Mutating a nanobody against UDP-glucose 4-epimerase

The target was UDP-glucose 4-epimerase from Cupriavidus sp. USMAA2-4, possibly just one domain of it: MLGCLHNREASMANITLTTYRGIQVILEQKPGEDFCTGWIRYRDSRNGHPVSKPIQNDNGSSHFMSADDVVAAGRTLINTLFPAPE

The starting binder was this nanobody, numbered sequentially rather than by an antibody scheme: QVQLQESGGGLVQAGSSLRLACAATGSTSSIMSMGWYRQAPGKQRGMVAIISRYGDIEYADSVKGRFTISRDNAKNTVYLQMNSLKPEDTATYYCHALSVLFSRGKLTVDNYWGQGTQVTVSS

Computed backbone of the complex, before any changes:
Amino acid sequence: MLGCLHNREASMANITLTTYRGIQVILEQKPGEDFCTGWIRYRDSRNGHPVSKPIQNDNGSSHFMSADDVVAAGRTLINTLFPAPE
Amino acid sequence: QVQLQESGGGLVQAGSSLRLACAATGSTSSIMSMGWYRQAPGKQRGMVAIISRYGDIEYADSVKGRFTISRDNAKNTVYLQMNSLKPEDTATYYCHALSVLFSRGKLTVDNYWGQGTQVTVSS
Repeated sequence: MLGCLHNREASMANITLTTYRGIQVILEQKPGEDFCTGWIRYRDSRNGHPVSKPIQNDNGSSHFMSADDVVAAGRTLINTLFPAPE
Repeated sequence: QVQLQESGGGLVQAGSSLRLACAATGSTSSIMSMGWYRQAPGKQRGMVAIISRYGDIEYADSVKGRFTISRDNAKNTVYLQMNSLKPEDTATYYCHALSVLFSRGKLTVDNYWGQGTQVTVSS
């Protein structure tokens, strides 16, 4: 039904909110959803392949109602996956 | 609803420095990032440097170590310090602001551009 309509307002499937420690934090909203999801995106340093991992809030949900919350959770995920040297 | 005003361009010799400024006015509370893009005649507009509201910075490889982006939060102004300028840095430099608002279940994304400032680097 609406699949042939341009989705310019809702076609922003991915927007980079910030690049933290060289890793993109990306916001996504699909048409018809009233929440956003988030992803981190980077290249694996061992093989150069792109990697995307979903961001989850403290409750394990991937649904966000704030871009700032996506960034906060994304930065936490990045720090967990790539701990700073001590 | 956001207006961007660039300044600081000019004609300089290779090896010189310039400092660009971009002041944002209007509805600035939803600005997620600000930065600089450049376009030389016959080329596509390319990213130079971006600073997010979280202080995270990204540079194009061609300018790393020579250019520094910074932000004065009190003035909603970003600066690009351009050192060791090369003729290949010659371009129109455009300020860009990304506005991202998620409210009442709706995502609104707007891209704002300045009118551009010319930087010309002679050998």

Every structure and binding effect described here was predicted by computer, not measured.

The first mutant carried S52L in the binder's CDR2, where serine hydrogen-bonded to target T18 and lay against it. Predicted binding was far weaker, and the starting design was kept. The mutant could not be placed reliably on the target. Leucine has no hydroxyl to make that bond and was probably too bulky as well.

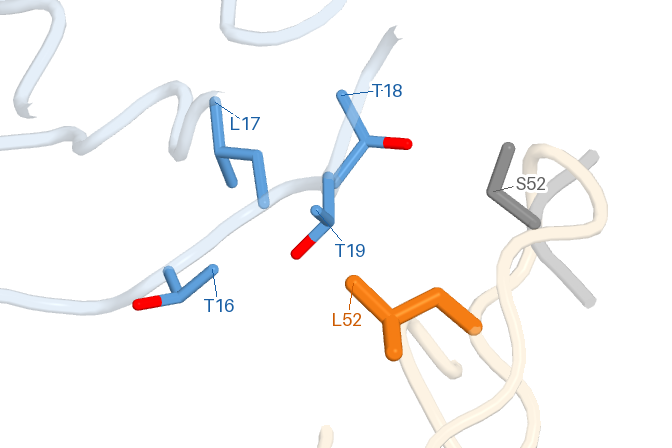
Binder mutation S52L, with the old side chain in gray, the new one in orange, and target T16, L17, T18 and T19 in blue. These views use one predicted model apiece and draw its polar contacts as dashes; the text follows the consensus of the predictions, so the two can differ.

Next came Y54G with F102Y. Binder Y54, in CDR2, rested on target T18 and V71 and hydrogen-bonded to D68, while binder F102, in CDR3, touched target F35, C36 and M65. The pair was predicted to bind much worse. No dependable pose emerged. Removing the ring at 54 or adding a hydroxyl at 102 could each have been responsible.

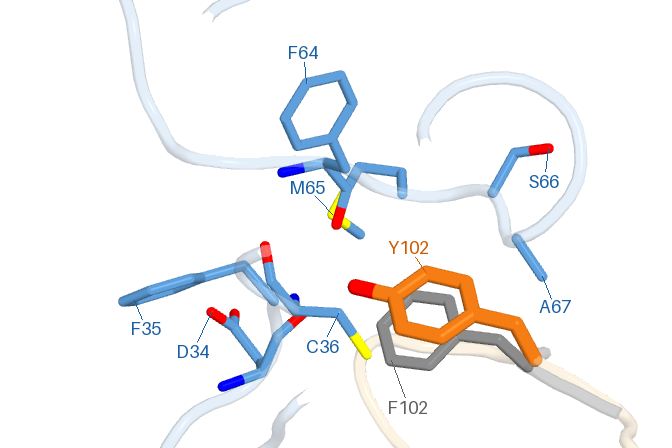
F102Y laid onto the earlier design's pose, near target F35, C36 and M65.

D56S replaced a CDR2 aspartate that hydrogen-bonded to target T18, lay against T19 and Y20, and formed a salt bridge with R75. Predicted affinity decreased sharply. Serine still bonded to T18 and added a bond to the T19 backbone, but the packing and salt bridge were gone. A small neutral group apparently could not replace them.

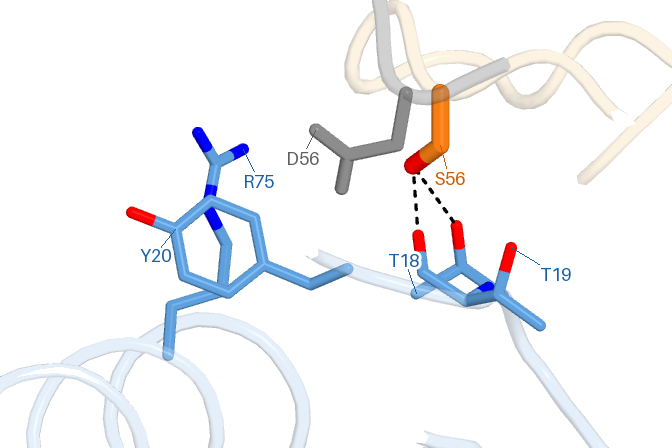
D56S beside target T18, T19, Y20 and R75.

Y54R exchanged the tyrosine that contacted target T18, D68 and V71 for arginine. The modelled interaction got much weaker. Arginine touched V71 but also sat against target R75, bringing positive charges together. That repulsion may explain why the binder shifted, losing contacts that included its S52 hydrogen bond to target T18.

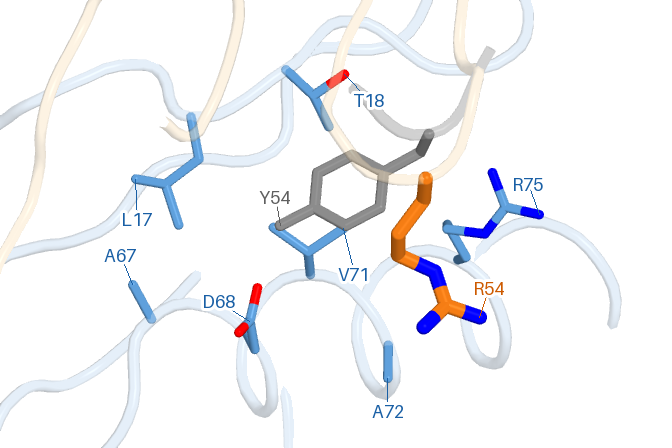
Y54R among target T18, D68, V71 and R75.

S52D put an acid in place of the serine bonded to target T18. This mutant was predicted to bind far more weakly. Aspartate kept a hydrogen bond to T18 but lost the packing. Together with the leucine result, this suggested a snug site suited to a small, uncharged polar side chain.

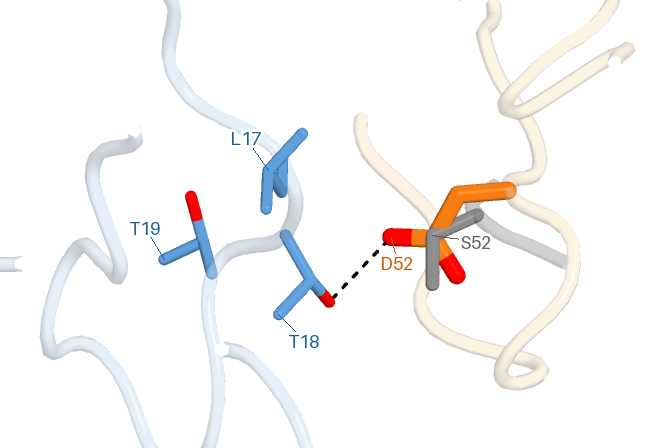
S52D next to target L17, T18 and T19.

In CDR3, L98N changed a leucine that leaned on I15 in a target strand. Predicted binding was about the same, and the starting design remained the best so far. Asparagine only grazed target I15 and T16, so the leucine's contact probably contributed little.

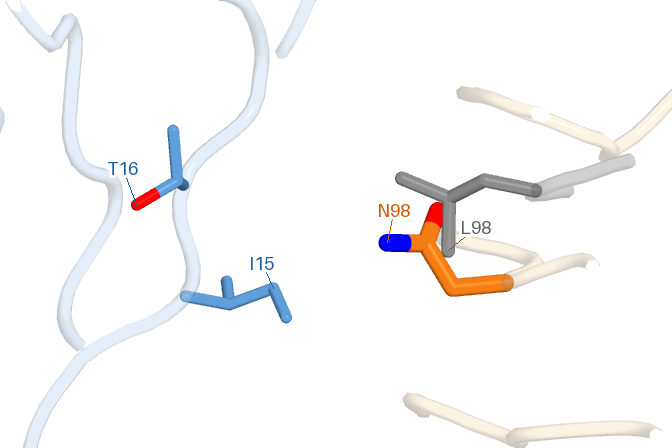
L98N with target I15 and T16.

Y54W and F102I were made together, replacing the tyrosine on target T18, D68 and V71 and the phenylalanine on target F35, C36 and M65. Predicted affinity increased, and both mutations were carried forward. Tryptophan kept the tyrosine's contacts, including a hydrogen bond to D68, and added packing against target L17 and D68. Isoleucine gave up F35 but reached target L27 and S66. Nearby, binder G105 and K106 gained hydrogen bonds to the backbones of target F35 and E33, respectively. A broader ring that still donates a hydrogen bond may have helped, as may a better-seated CDR3, but neither mutation was tested alone.

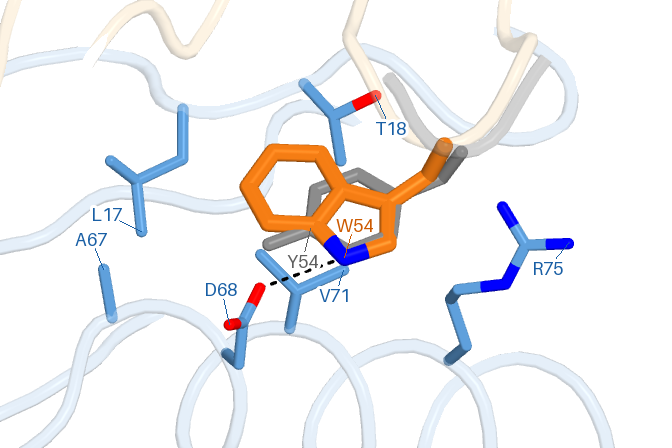
Y54W with target L17, T18, D68 and V71.

Another mutant combined I57V with V100Y. Binder I57, in CDR2, only brushed target T19, whereas binder V100, in CDR3, sat on target L17. Predicted binding was much weaker than for the best design so far. Valine at 57 still brushed T19, but the tyrosine met target L2 in a shifted pose, and binder I102 lost target C36 and M65. The large ring may not have fitted where valine had been, though this mutant could not separate the two mutations.

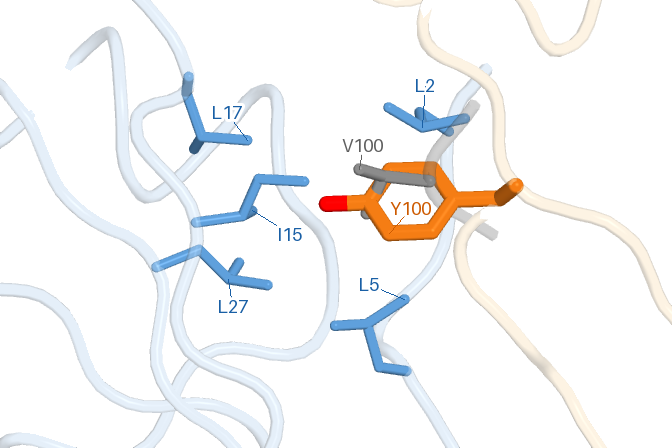
V100Y with target L2, L5, I15, L17 and L27.

V100I and G105D altered the valine on target L17 and a CDR3 glycine whose backbone hydrogen-bonded to target Q29 and F35. The result was a large decrease in predicted affinity. The binder moved, with I100 on target I15 and D105 making a backbone bond to target G3, while binder I102 lost target L27 and C36. Either extra bulk at 100 or the loss of glycine's backbone freedom could have displaced the loop.

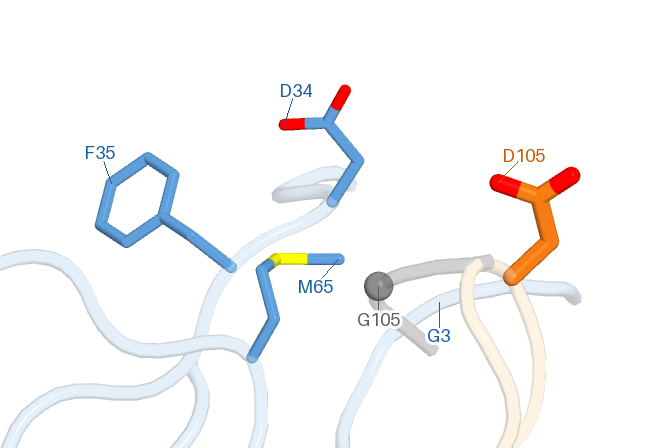
G105D with target G3, D34, F35 and M65.

I102V was paired with L107I, both in CDR3. Binder I102 contacted target L27, C36, M65 and S66, and binder L107 lay against target L27, Q29 and C36, with a backbone hydrogen bond to Q29. The mutant was predicted to bind worse. Isoleucine at 107 preserved its contacts, but valine at 102 kept only S66, and the binder's bonds to the backbone of target E33 and F35 disappeared. The shorter side chain may have underfilled its site, although L107I could also have contributed.

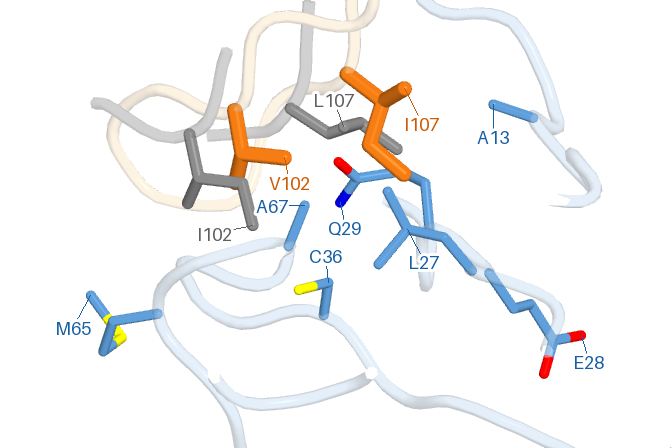
L107I and I102V near target L27, Q29, C36 and M65.

E58D shortened a CDR2 glutamate that touched and hydrogen-bonded to target T19. The modelled interaction was essentially unchanged, and the mutation was not kept. Aspartate stayed against T19 without the hydrogen bond, suggesting that this bond was worth little.

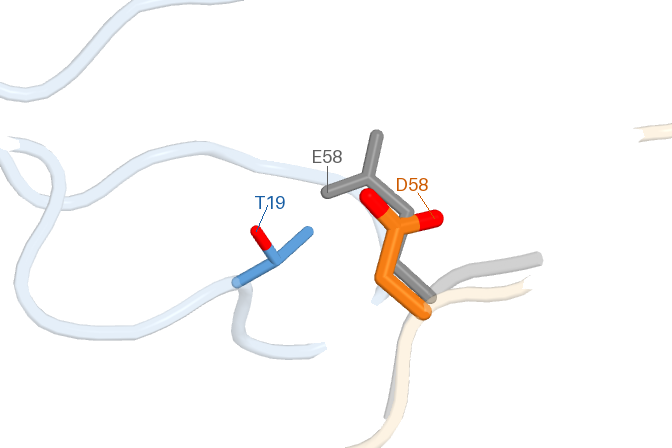
E58D beside target T19.

D56P placed proline where aspartate engaged target T18, T19, Y20 and R75. Predicted binding became far weaker. The modelling gave no trustworthy arrangement of the complex. Proline can supply neither the salt bridge nor a side-chain hydrogen bond, and its ring may also have distorted CDR2.

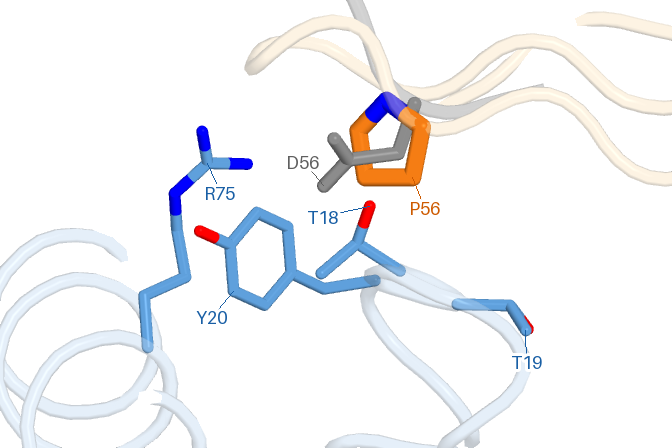
D56P laid onto the earlier design's pose, with target T18, T19, Y20 and R75.

L107I was then combined with N111S. The leucine contacted target L27, Q29 and C36, while binder N111, also in CDR3, only skimmed target G3 and N7. Predicted affinity decreased. Isoleucine lost C36, serine made no lasting contact, and binder L98 and V100 came away from target I15 and L17. Both mutants containing L107I had now fared worse, hinting that branching near the backbone fits poorly here, though neither isolated it.

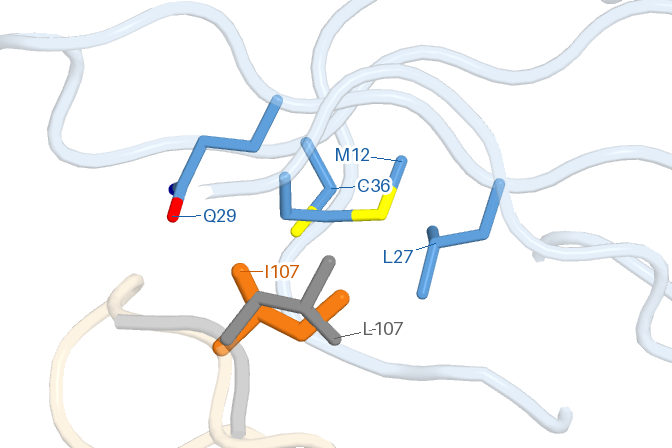
L107I with target M12, L27, Q29 and C36.

I57V was made alone, trimming the isoleucine that brushed target T19. It was predicted to bind about as well as the best design so far, which stayed in place. Valine had no persistent contact with the target, and binder E58 lost its packing on T19. This neutral result pointed to V100Y as the likely problem in the earlier pair.

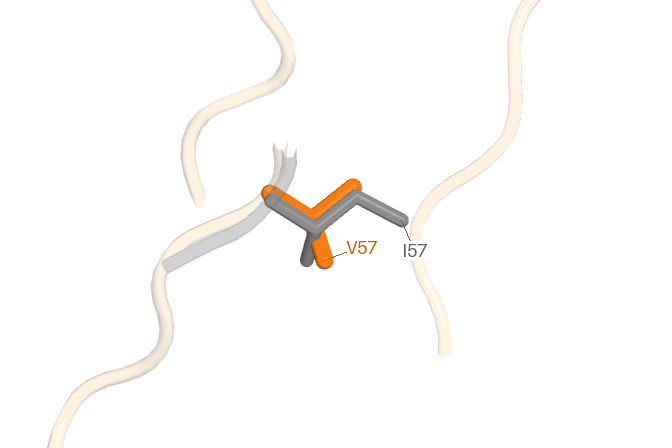
I57V, with no target residue close enough to be drawn.

D56T substituted threonine for the aspartate that bonded to target T18, touched T19 and Y20, and paired with R75. The mutant was predicted to bind much worse. Its position on the target was too uncertain to read contacts from. Serine, proline and threonine all lack the negative charge, so the lost salt bridge was a plausible common cause.

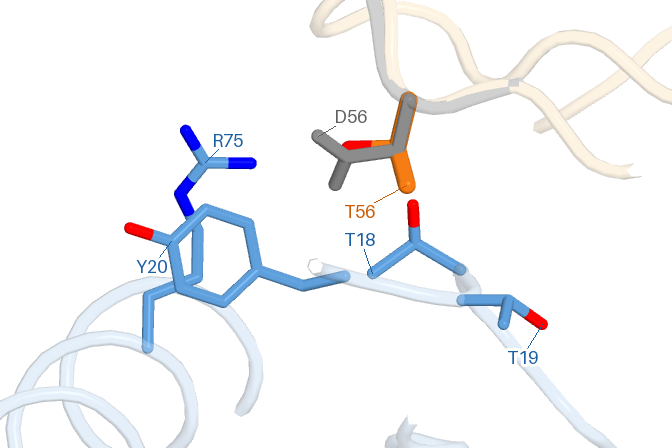
D56T laid onto the earlier design's pose, beside target T18, T19, Y20 and R75.

L107H introduced histidine at the leucine lying on target L27, Q29 and C36. The modelled interaction got weaker. Histidine still touched L27 and Q29 but lost C36 and the backbone bond to Q29, and binder K106 lost its bond to target E33. A flat, polar ring probably matched this partly hydrophobic surface less well than leucine.

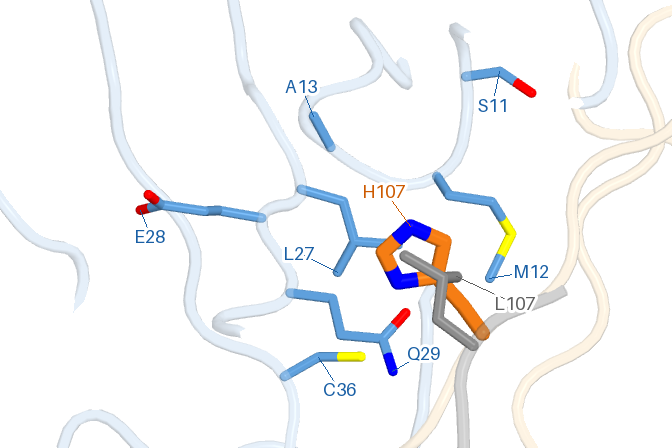
L107H near target L27, Q29 and C36.

V109N swapped a CDR3 valine resting on target I15 for asparagine. This mutant was predicted to bind more tightly and became the best design so far. Asparagine still rested on I15, which binder L107 now reached too, while binder V100 lost target L17. No new hydrogen bond appeared, and these contacts did not clearly explain the gain.

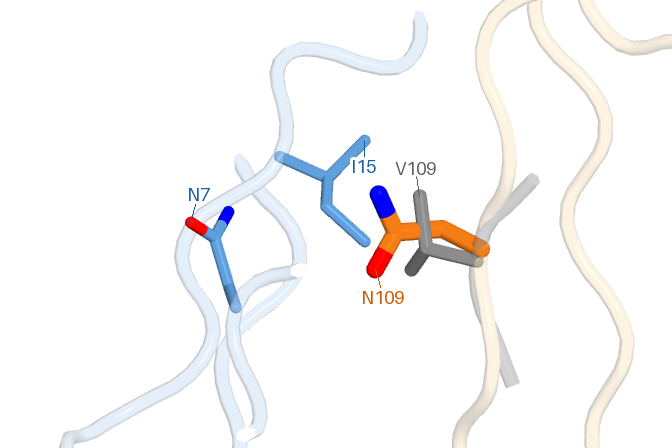
V109N with target N7 and I15.

K106G and D110F changed two CDR3 residues, a lysine hydrogen-bonded to the backbone of target E33 and an aspartate with no lasting target contact. Predicted affinity decreased steeply. In a shifted pose, glycine only grazed target Q29 and P31, and phenylalanine met target L5. Binder I102 lost target M65, and binder G105 lost its bond to target Q29. Removing the lysine may have loosened the loop, or the new ring may have drawn it elsewhere.

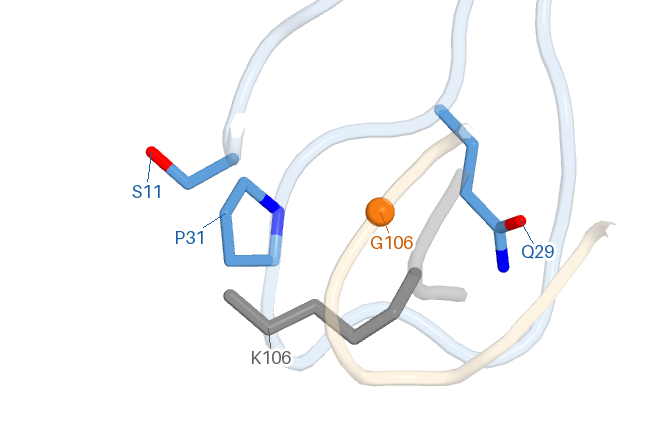
K106G, with the old binder laid onto the new pose, near target S11, Q29 and P31.

M32N replaced a CDR1 methionine that lay against target L17. Predicted binding was stronger, and the mutation was kept. Asparagine still touched L17 and also hydrogen-bonded to its backbone. Binder W54 gained contact with target A67 and a backbone bond to R75, and binder V100 returned to target L17, although binder L98 and L107 left target I15. The amide probably helped by pairing with an exposed backbone group on the target strand, which methionine had not done.

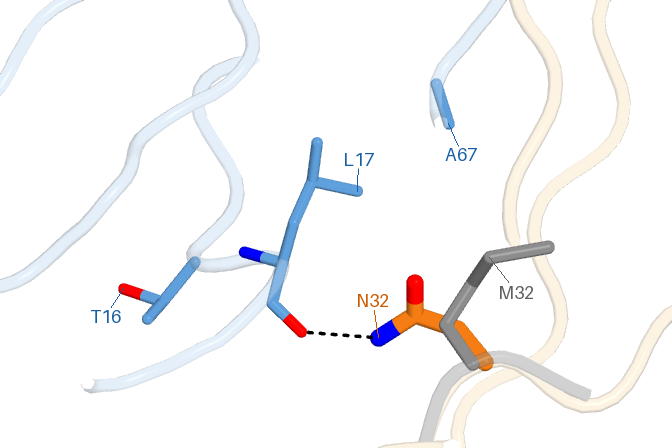
M32N with target T16, L17 and A67.

The best design overall carried M32N, Y54W, F102I and V109N, and it was predicted to bind far more tightly than the starting nanobody, with a confidently modelled interface. Its sequence was: QVQLQESGGGLVQAGSSLRLACAATGSTSSINSMGWYRQAPGKQRGMVAIISRWGDIEYADSVKGRFTISRDNAKNTVYLQMNSLKPEDTATYYCHALSVLISRGKLTNDNYWGQGTQVTVSS

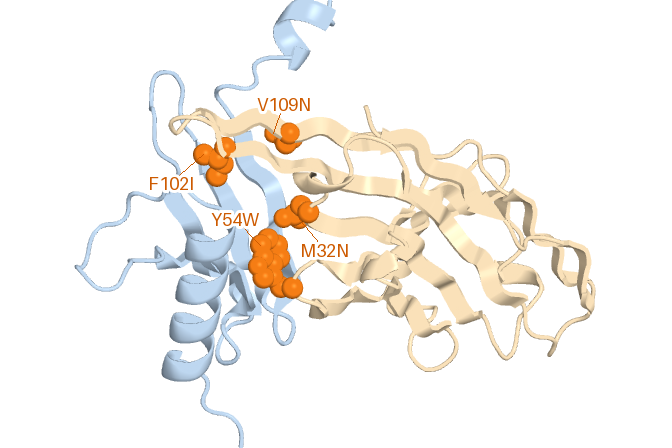
The whole final complex, with the target in pale blue, the binder in pale orange, and the side chains that differ from the start as orange spheres.

The predictions favored a binder whose CDR2 held both the target strand from L17 to Y20 and the helix bearing D68, V71 and R75. That meant a small serine at binder position 52, an aromatic ring able to donate a hydrogen bond at 54, and aspartate at 56 facing target R75. Binder R53 also formed a salt bridge with target D68, though it was never varied. In CDR1, asparagine at 32 was preferred and bonded to the same strand's backbone.

In CDR3, the predictions favored aliphatic side chains on the target patch around L27, C36 and M65, with isoleucine at binder position 102, whose gain was seen only alongside tryptophan at 54, and leucine at 107. The best design also kept binder V100, G105 and K106, which were changed only in double mutants, and it benefited from asparagine at 109. Positions 57, 58 and 98 tolerated the substitutions tried. The changes to avoid were bulk or an acid at 52, a positive charge at 54, loss of the aspartate at 56, histidine at 107, and probably larger side chains at 100.